# Mutating a nanobody against Apilactobacillus acylphosphatase

Target acylphosphatase: MKQTVKFIIKGKVQGVGFRWSTKNWADKINVKGYVQNLSDGSVKIVANIKDVNSFINGIKSLNNPFINIINIDYTLLNYKEYKTFSIKI

Starting nanobody (VHH): QVQLVESGGGLVQAGGSLRLSCAASGFTSSPIIEAWYRQAPGKEREWVAAILLAIDLPKYADSVKGRFTISRDNAKNTVYLQMNSLKPEDTAVYYCYVFKGPVYWGQGTQVTVSA

Folding the sequences together gives this model.
Amino acid sequence: MKQTVKFIIKGKVQGVGFRWSTKNWADKINVKGYVQNLSDGSVKIVANIKDVNSFINGIKSLNNPFINIINIDYTLLNYKEYKTFSIKI
Amino acid sequence: QVQLVESGGGLVQAGGSLRLSCAASGFTSSPIIEAWYRQAPGKEREWVAAILLAIDLPKYADSVKGRFTISRDNAKNTVYLQMNSLKPEDTAVYYCYVFKGPVYWGQGTQVTVSA
């Protein structure tokens, strides 16, 4: 059963192509939701997913030399179905 | 349409130098990252050098630090890899890589370093 999950990604994750990498990957695996830079330098992802650990492993595999993930936290949200995966300003 | 055209590869003796060029065309806006990758026969493609364009920040794989320099000519929309003190283990096909969100690869240019 799909859930709506919020992820907070901390590290060197803004200005380094992380949101685009997330969108490209989410589109390939048909995951809906959004990714957004937060004012504190972290990145928020909200996604409709079945398996939190699998999604976390996928986020860690988004690799380029400028991305450095230090921490990933997640929280379950009330279910909301998303139709696309978008980059939110 | 986007094109990446590498040039500057060839045969060089160990200790020598080469400069690779990657001319980019067809982009409507600046990329996020430009990079060089290489692939030796029977090995996986590996990252060599990259530049984060927004802040002009280069990074290098440990195996090439101090020997290779990535740079860019914004007027020509061309990225360069200056390769000095070349070693036989640098022998590979070198690929230009552009990340704009979408990923674009060049066709590759062969570099062969003889002992």
């Amino acid at each position: 059963m799909k859930q709506t999950v919020k992820f907070i990604i901390k590290g060197k994750v803004q200005g380094v192509g992380f949101r685009w990498s997330t969108k490209n990957w989410a589109d390939k695996i048909n995951v809906k939701g959004y990714v957004q830079n937060l004012s504190d330098g972290s990145v928020k992802i909200v996604a409709n997913i079945k398996d939190v650990n699998s999604f976390i492993n996928g986020i860690k595999s988004l690799n380029n030399p400028f991305i450095n993930i230090i921490n990933i936290d997640y929280t379950l949200l009330n279910y909301k179905e998303y139709k696309t995966f978008s980059i939110k300003i | 349409q986007v094109q990446l055209v590498e040039s500057g590869g060839g045969l060089v003796q160990a200790g020598g130098s080469l400069r690779l060029s990657c001319a980019a065309s067809g982009f409507t806006s600046s990329p996020i990252i430009e990079a060089w990758y290489r692939q030796a026969p029977g090995k996986e493609r590996e990252w060599v050098a990259a530049i984060l364009l927004a802040i002009d920040l280069p990074k290098y794989a440990d195996s090439v630090k101090g020997r290779f320099t990535i740079s860019r000519d914004n007027a020509k929309n061309t990225v360069y890899l200056q390769m000095n003190s070349l070693k036989p283990e640098d022998t590979a096909v070198y690929y230009c890589y552009v990340f704009k969100g979408p990923v674009y690869w060049g066709q590759g240019t062969q570099v062969t370093v003889s002992a």

The site on the target comprised strand residue K12, loop residues G15–G17 and N64–F66, and helical residues W20, S21 and N24. Numbering is sequential along each chain, not an antibody scheme. All structures and binding effects here were computed, not measured.

Initially, binder I33, A50, L52, L57 and K59 surrounded target F66. Binder W47 and K59 lay against target P65, and K59 hydrogen-bonded to its backbone. Binder I32 met target G17, F99 covered G17, W20 and S21, and the G101 backbone hydrogen-bonded to N24. Each design was built from and compared with the best so far, called the reference.

## Design 1: G101R + P102G

G101R + P102G, in CDR3, ranked better and became the reference. R101 kept the backbone hydrogen bond to target N24 and laid its long side chain against target W20, a contact glycine could not offer. Position 102 still only grazed N24. The tryptophan contact plausibly helped, although removing proline may also have let the loop adjust.

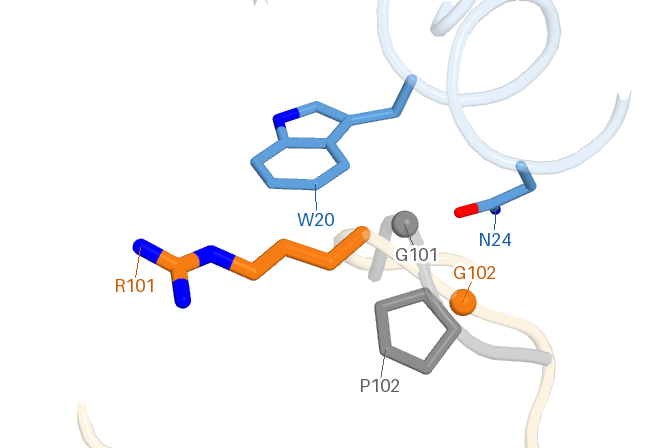
G101R + P102G near target W20 and N24, with old side chains gray, new ones orange and target residues blue. Only one of the repeated predictions is pictured each time, with dashes for its possible hydrogen bonds; some don't hold up in repeat predictions, and the text doesn't count them.

## Design 2: I55N + G102K

I55N + G102K left the ranking about unchanged and was not kept. Neither residue at CDR2 position 55 engaged the target consistently, and K102 merely brushed target N24, as glycine had. These peripheral positions appeared tolerant of polar side chains.

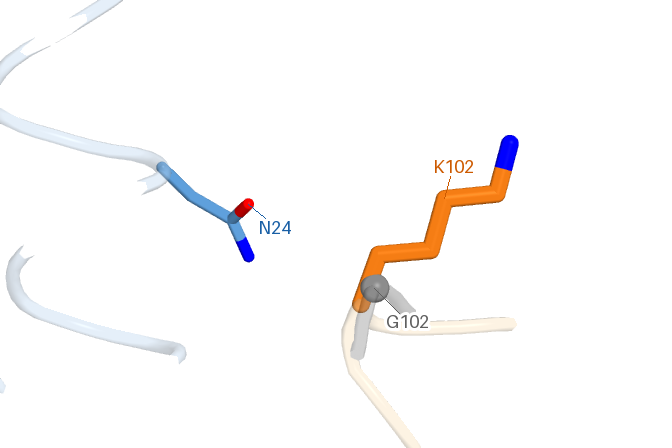
G102K beside target N24.

## Design 3: F99E

F99E ranked far worse. The CDR3 phenylalanine had rested on target G17 and W20, whereas the mutant could not be placed reliably. Covering glycine and an aromatic ring with a carboxylate probably costs hydration without providing a compensating charge.

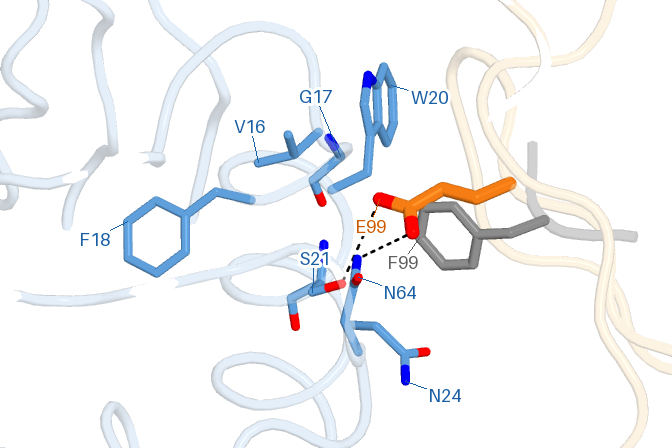
F99E amid target residues including G17, W20 and S21.

## Design 4: L52I

L52I was predicted to weaken binding greatly. In CDR2, L52 had touched target V16 and F66; with isoleucine, the binding mode became uncertain. The two residues are isomers, but isoleucine branches closer to the backbone, suggesting that shape mattered here beyond hydrophobicity.

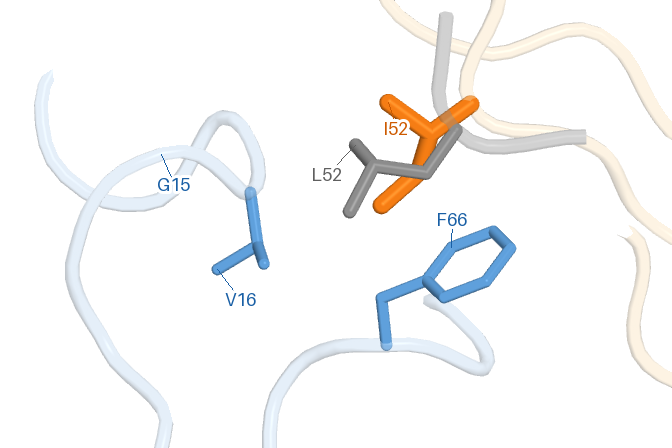
L52I near target G15, V16 and F66.

## Design 5: I32P + A50G + L52F + R101Y

The combination I32P + A50G + L52F + R101Y ranked far worse and gave no dependable complex. It altered four binder contacts at once: I32 with target V16 and G17, A50 with P65 and F66, L52 with V16 and F66, and R101 with W20 and N24. Their separate costs could not be read from this design.

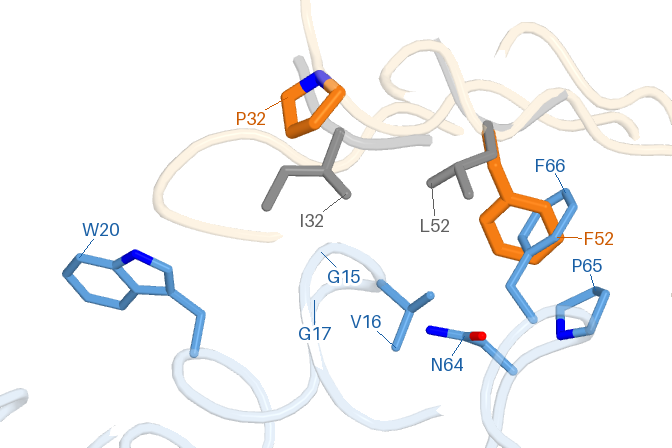
L52F and I32P, overlaid on the reference pose, near target V16, G17 and F66.

## Design 6: I51W + K59L

With I51W + K59L, both in CDR2, the modelled interface deteriorated sharply, leaving no trustworthy arrangement. I51 had only skimmed target F66, while K59 had contacted P65 and F66. Leucine cannot reproduce lysine's side-chain hydrogen bond to the P65 backbone, but the bulky tryptophan may also have disturbed the nanobody.

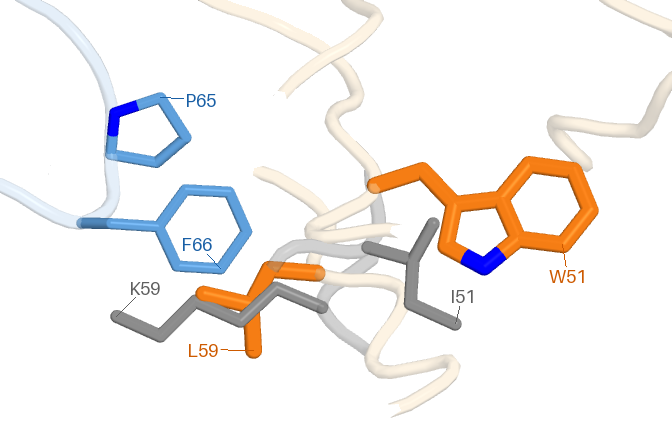
K59L and I51W near target P65 and F66.

## Design 7: K59V + R101W

K59V + R101W was predicted to bind far more weakly, and its placement was unresolved. Valine removed the donor to target P65, while tryptophan replaced the flexible arginine beside target W20 with a rigid ring. Either change could have contributed.

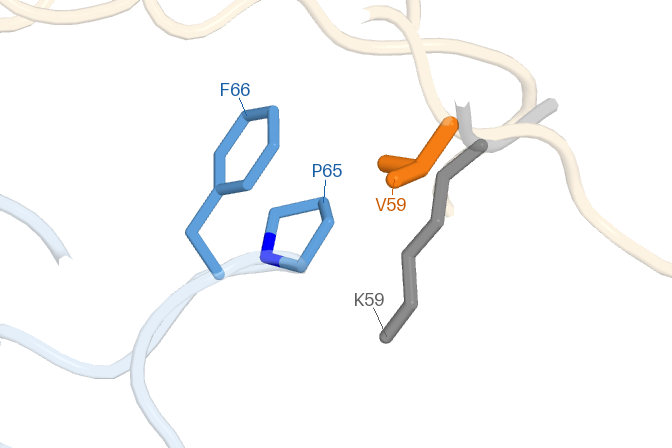
K59V beside target P65 and F66.

## Design 8: A54S + L57E + P58I + K100S

A54S + L57E + P58I + K100S ranked better, and all four were carried forward. In CDR2, E57 preserved leucine's contact with target F66 and added a salt bridge to target K12. S54 lightly touched target G15, positions 58 and 100 remained without stable contacts, and K59 lost its packing against P65 but kept the hydrogen bond. Glutamate suits a spot between a ring and a lysine, having both methylene groups and a charged tip, though its contribution was not isolated.

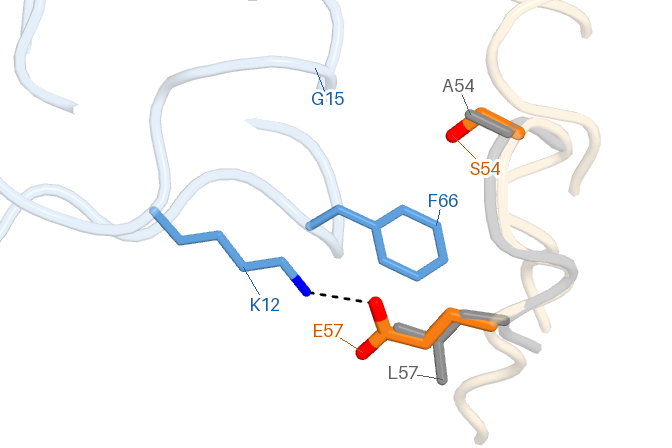
L57E and A54S near target K12, G15 and F66.

## Design 9: E57V + R101W

E57V + R101W was expected to hurt badly. No convincing complex emerged. Valine could not sustain the salt bridge to target K12, and the arginine against target W20 was gone too. Both designs containing R101W fared poorly, but each carried a second mutation.

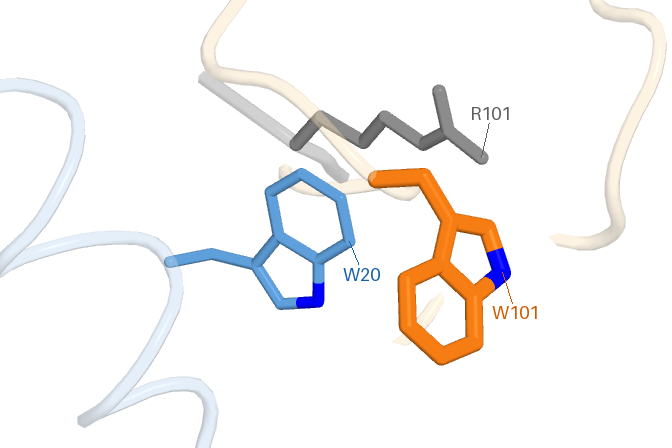
R101W beside target W20.

## Design 10: K59V

K59V alone ranked worse. Valine still reached target F66 but lost the hydrogen bond to the P65 backbone. Neighbors shifted as well: binder I33 exchanged target N64 for V16 and W47 gained F66, while A50 lost P65 and L52 lost V16. Lysine's reach and polar tip therefore seemed to help seat this loop, consistent with the earlier designs that replaced it.

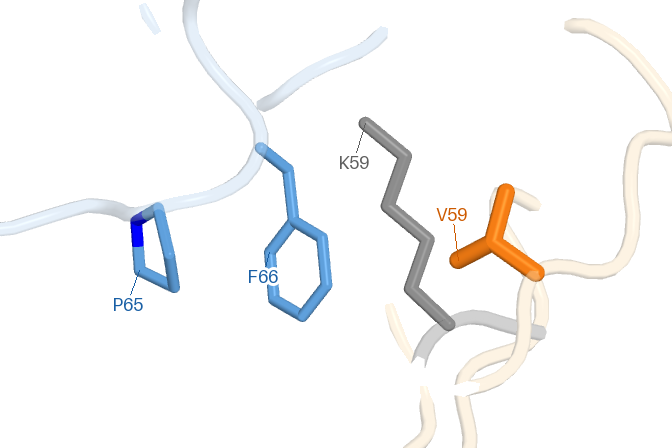
K59V near target P65 and F66.

## Design 11: E57Y + R101V

The modelled interface deteriorated greatly with E57Y + R101V. Y57 maintained contact with target F66 but had no salt bridge to K12. V101 made a backbone hydrogen bond to target W20 in place of arginine's W20 packing and N24 bond. Binder Y37 gained a hydrogen bond to the target N63 backbone, while I33 lost N64 and A50 lost P65. The new bonds apparently did not offset the losses.

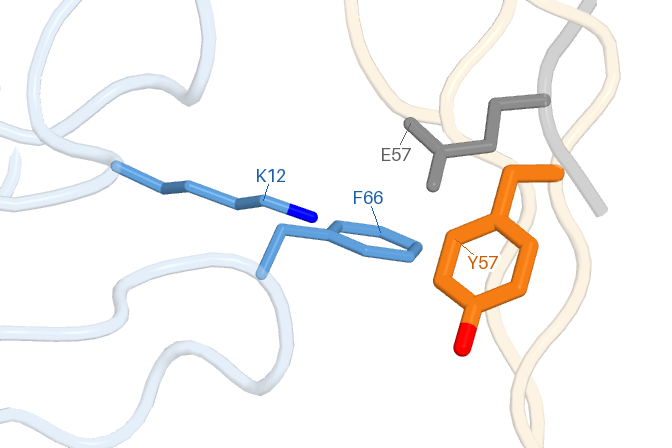
E57Y near target K12 and F66.

## Design 12: F99L

F99L ranked about level with the reference and was not adopted. Leucine still covered target G17 and W20, though not S21. Binder Y37 gained contacts with target N63 and V103 with N24, while the I33–N64 and A50–P65 contacts and the R101 hydrogen bond disappeared. Position 99 thus seemed to need a sizeable nonpolar group, not necessarily a ring.

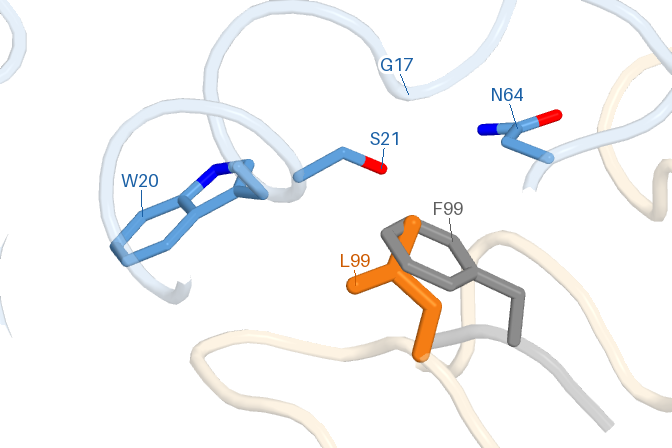
F99L near target G17, W20, S21 and N64.

## Design 13: S29H + E34M

S29H + E34M was predicted to strengthen binding and entered the reference. Neither CDR1 position held a persistent target contact before or after, so contacts did not explain the gain. An indirect effect on the loop was possible.

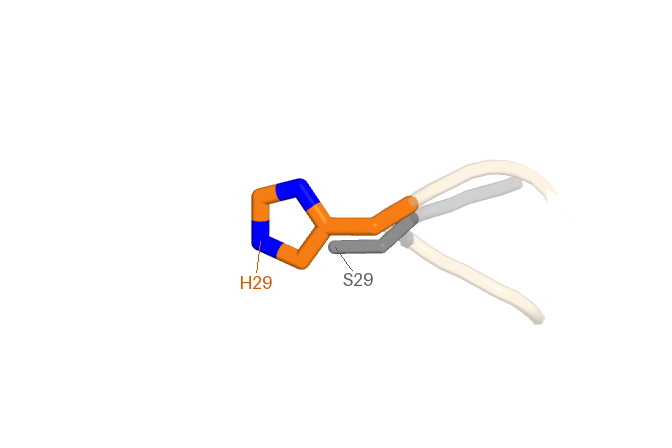
S29H, with no target residue close enough to draw.

## Design 14: P31I

P31I also ranked better and was retained. This CDR1 position had no regular contact with the target as either residue. Releasing proline's backbone constraint might have helped neighboring I32 and I33 settle, but the contacts gave no evidence of this.

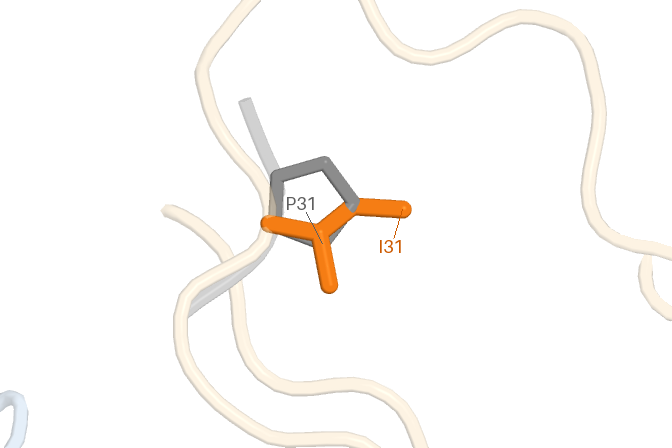
P31I, with no target residue near enough to show.

## Design 15: F99E

F99E, tested on the newer reference, again ranked far worse. This time glutamate was placed against target G17 and W20, like phenylalanine. Binder Y37 and R45 gained bonds to target N63, while I32 lost V16, I33 lost N64 and A50 lost P65. Beside the tolerated leucine, this suggested that occupying the patch was insufficient when the side chain was charged.

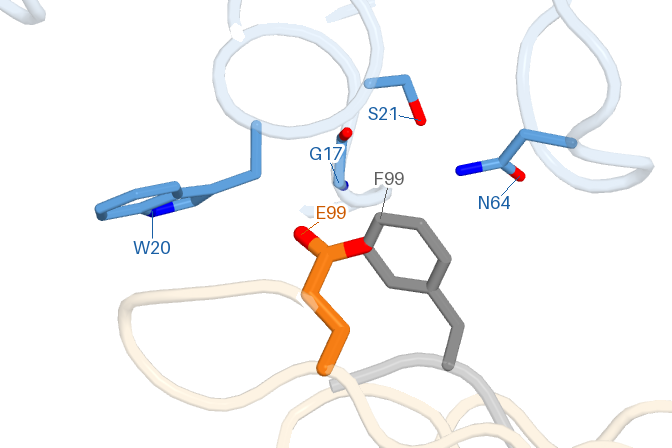
F99E near target G17, W20, S21 and N64.

## Design 16: I32L

I32L was predicted to bind more tightly and became the reference. In CDR1, leucine touched target V16 just as isoleucine had, while binder L52 lost its own V16 contact. With no added contact to explain the gain, a better fit of leucine's shape was only a possibility.

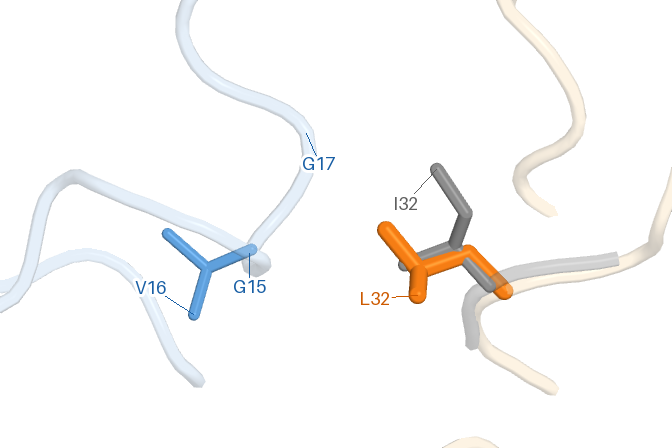
I32L near target G15, V16 and G17.

## Design 17: R101Y

R101Y alone ranked far worse. Tyrosine still lay against target W20, but the backbone hydrogen bond to N24 vanished. The rigid ring may have displaced the CDR3 backbone, whereas flexible arginine had satisfied both partners. That bond was unlikely to be the whole explanation, since F99L lost it without an overall penalty.

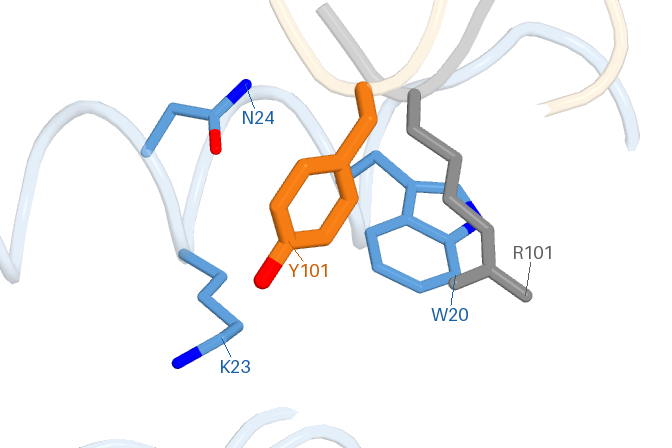
R101Y near target W20, K23 and N24.

## The resulting nanobody

Design 16 was the best overall, ranking far better than the start with a confidently predicted interface. It carried S29H + P31I + I32L + E34M + A54S + L57E + P58I + K100S + G101R + P102G.

Final sequence: QVQLVESGGGLVQAGGSLRLSCAASGFTHSILIMAWYRQAPGKEREWVAAILLSIDEIKYADSVKGRFTISRDNAKNTVYLQMNSLKPEDTAVYYCYVFSRGVYWGQGTQVTVSA

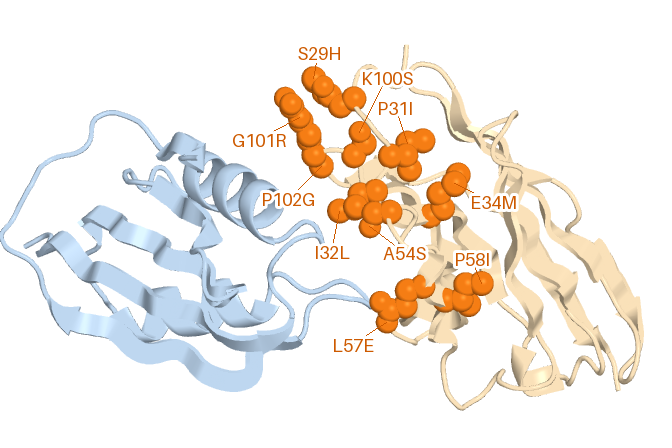
The whole final complex, with the target pale blue, the binder pale orange and side chains that differ from the start as orange spheres.

## What this target wants from a binder

The predictions favored a largely nonpolar cradle for target P65 and F66, built from binder I33, W47, A50 and L52. At its edge they favored lysine at 59, hydrogen-bonding to the P65 backbone, and glutamate at 57, pairing with target K12, although E57 was never tested alone. Against target V16 they preferred leucine at binder position 32. Target G17 and W20 called for phenylalanine or leucine at 99, with arginine at 101 lying along W20 while its backbone bonded to N24.

The predictions argued against glutamate at 99, isoleucine at 52, valine at 59 and tyrosine at 101, each unfavorable on its own. Hydrophobicity alone was a poor guide: exchanging isoleucine for leucine was expected to help at 32, while the reverse was expected to hurt greatly at 52. They also favored CDR1 mutations outside the contact surface, P31I and the pair S29H + E34M, for reasons the contacts did not reveal.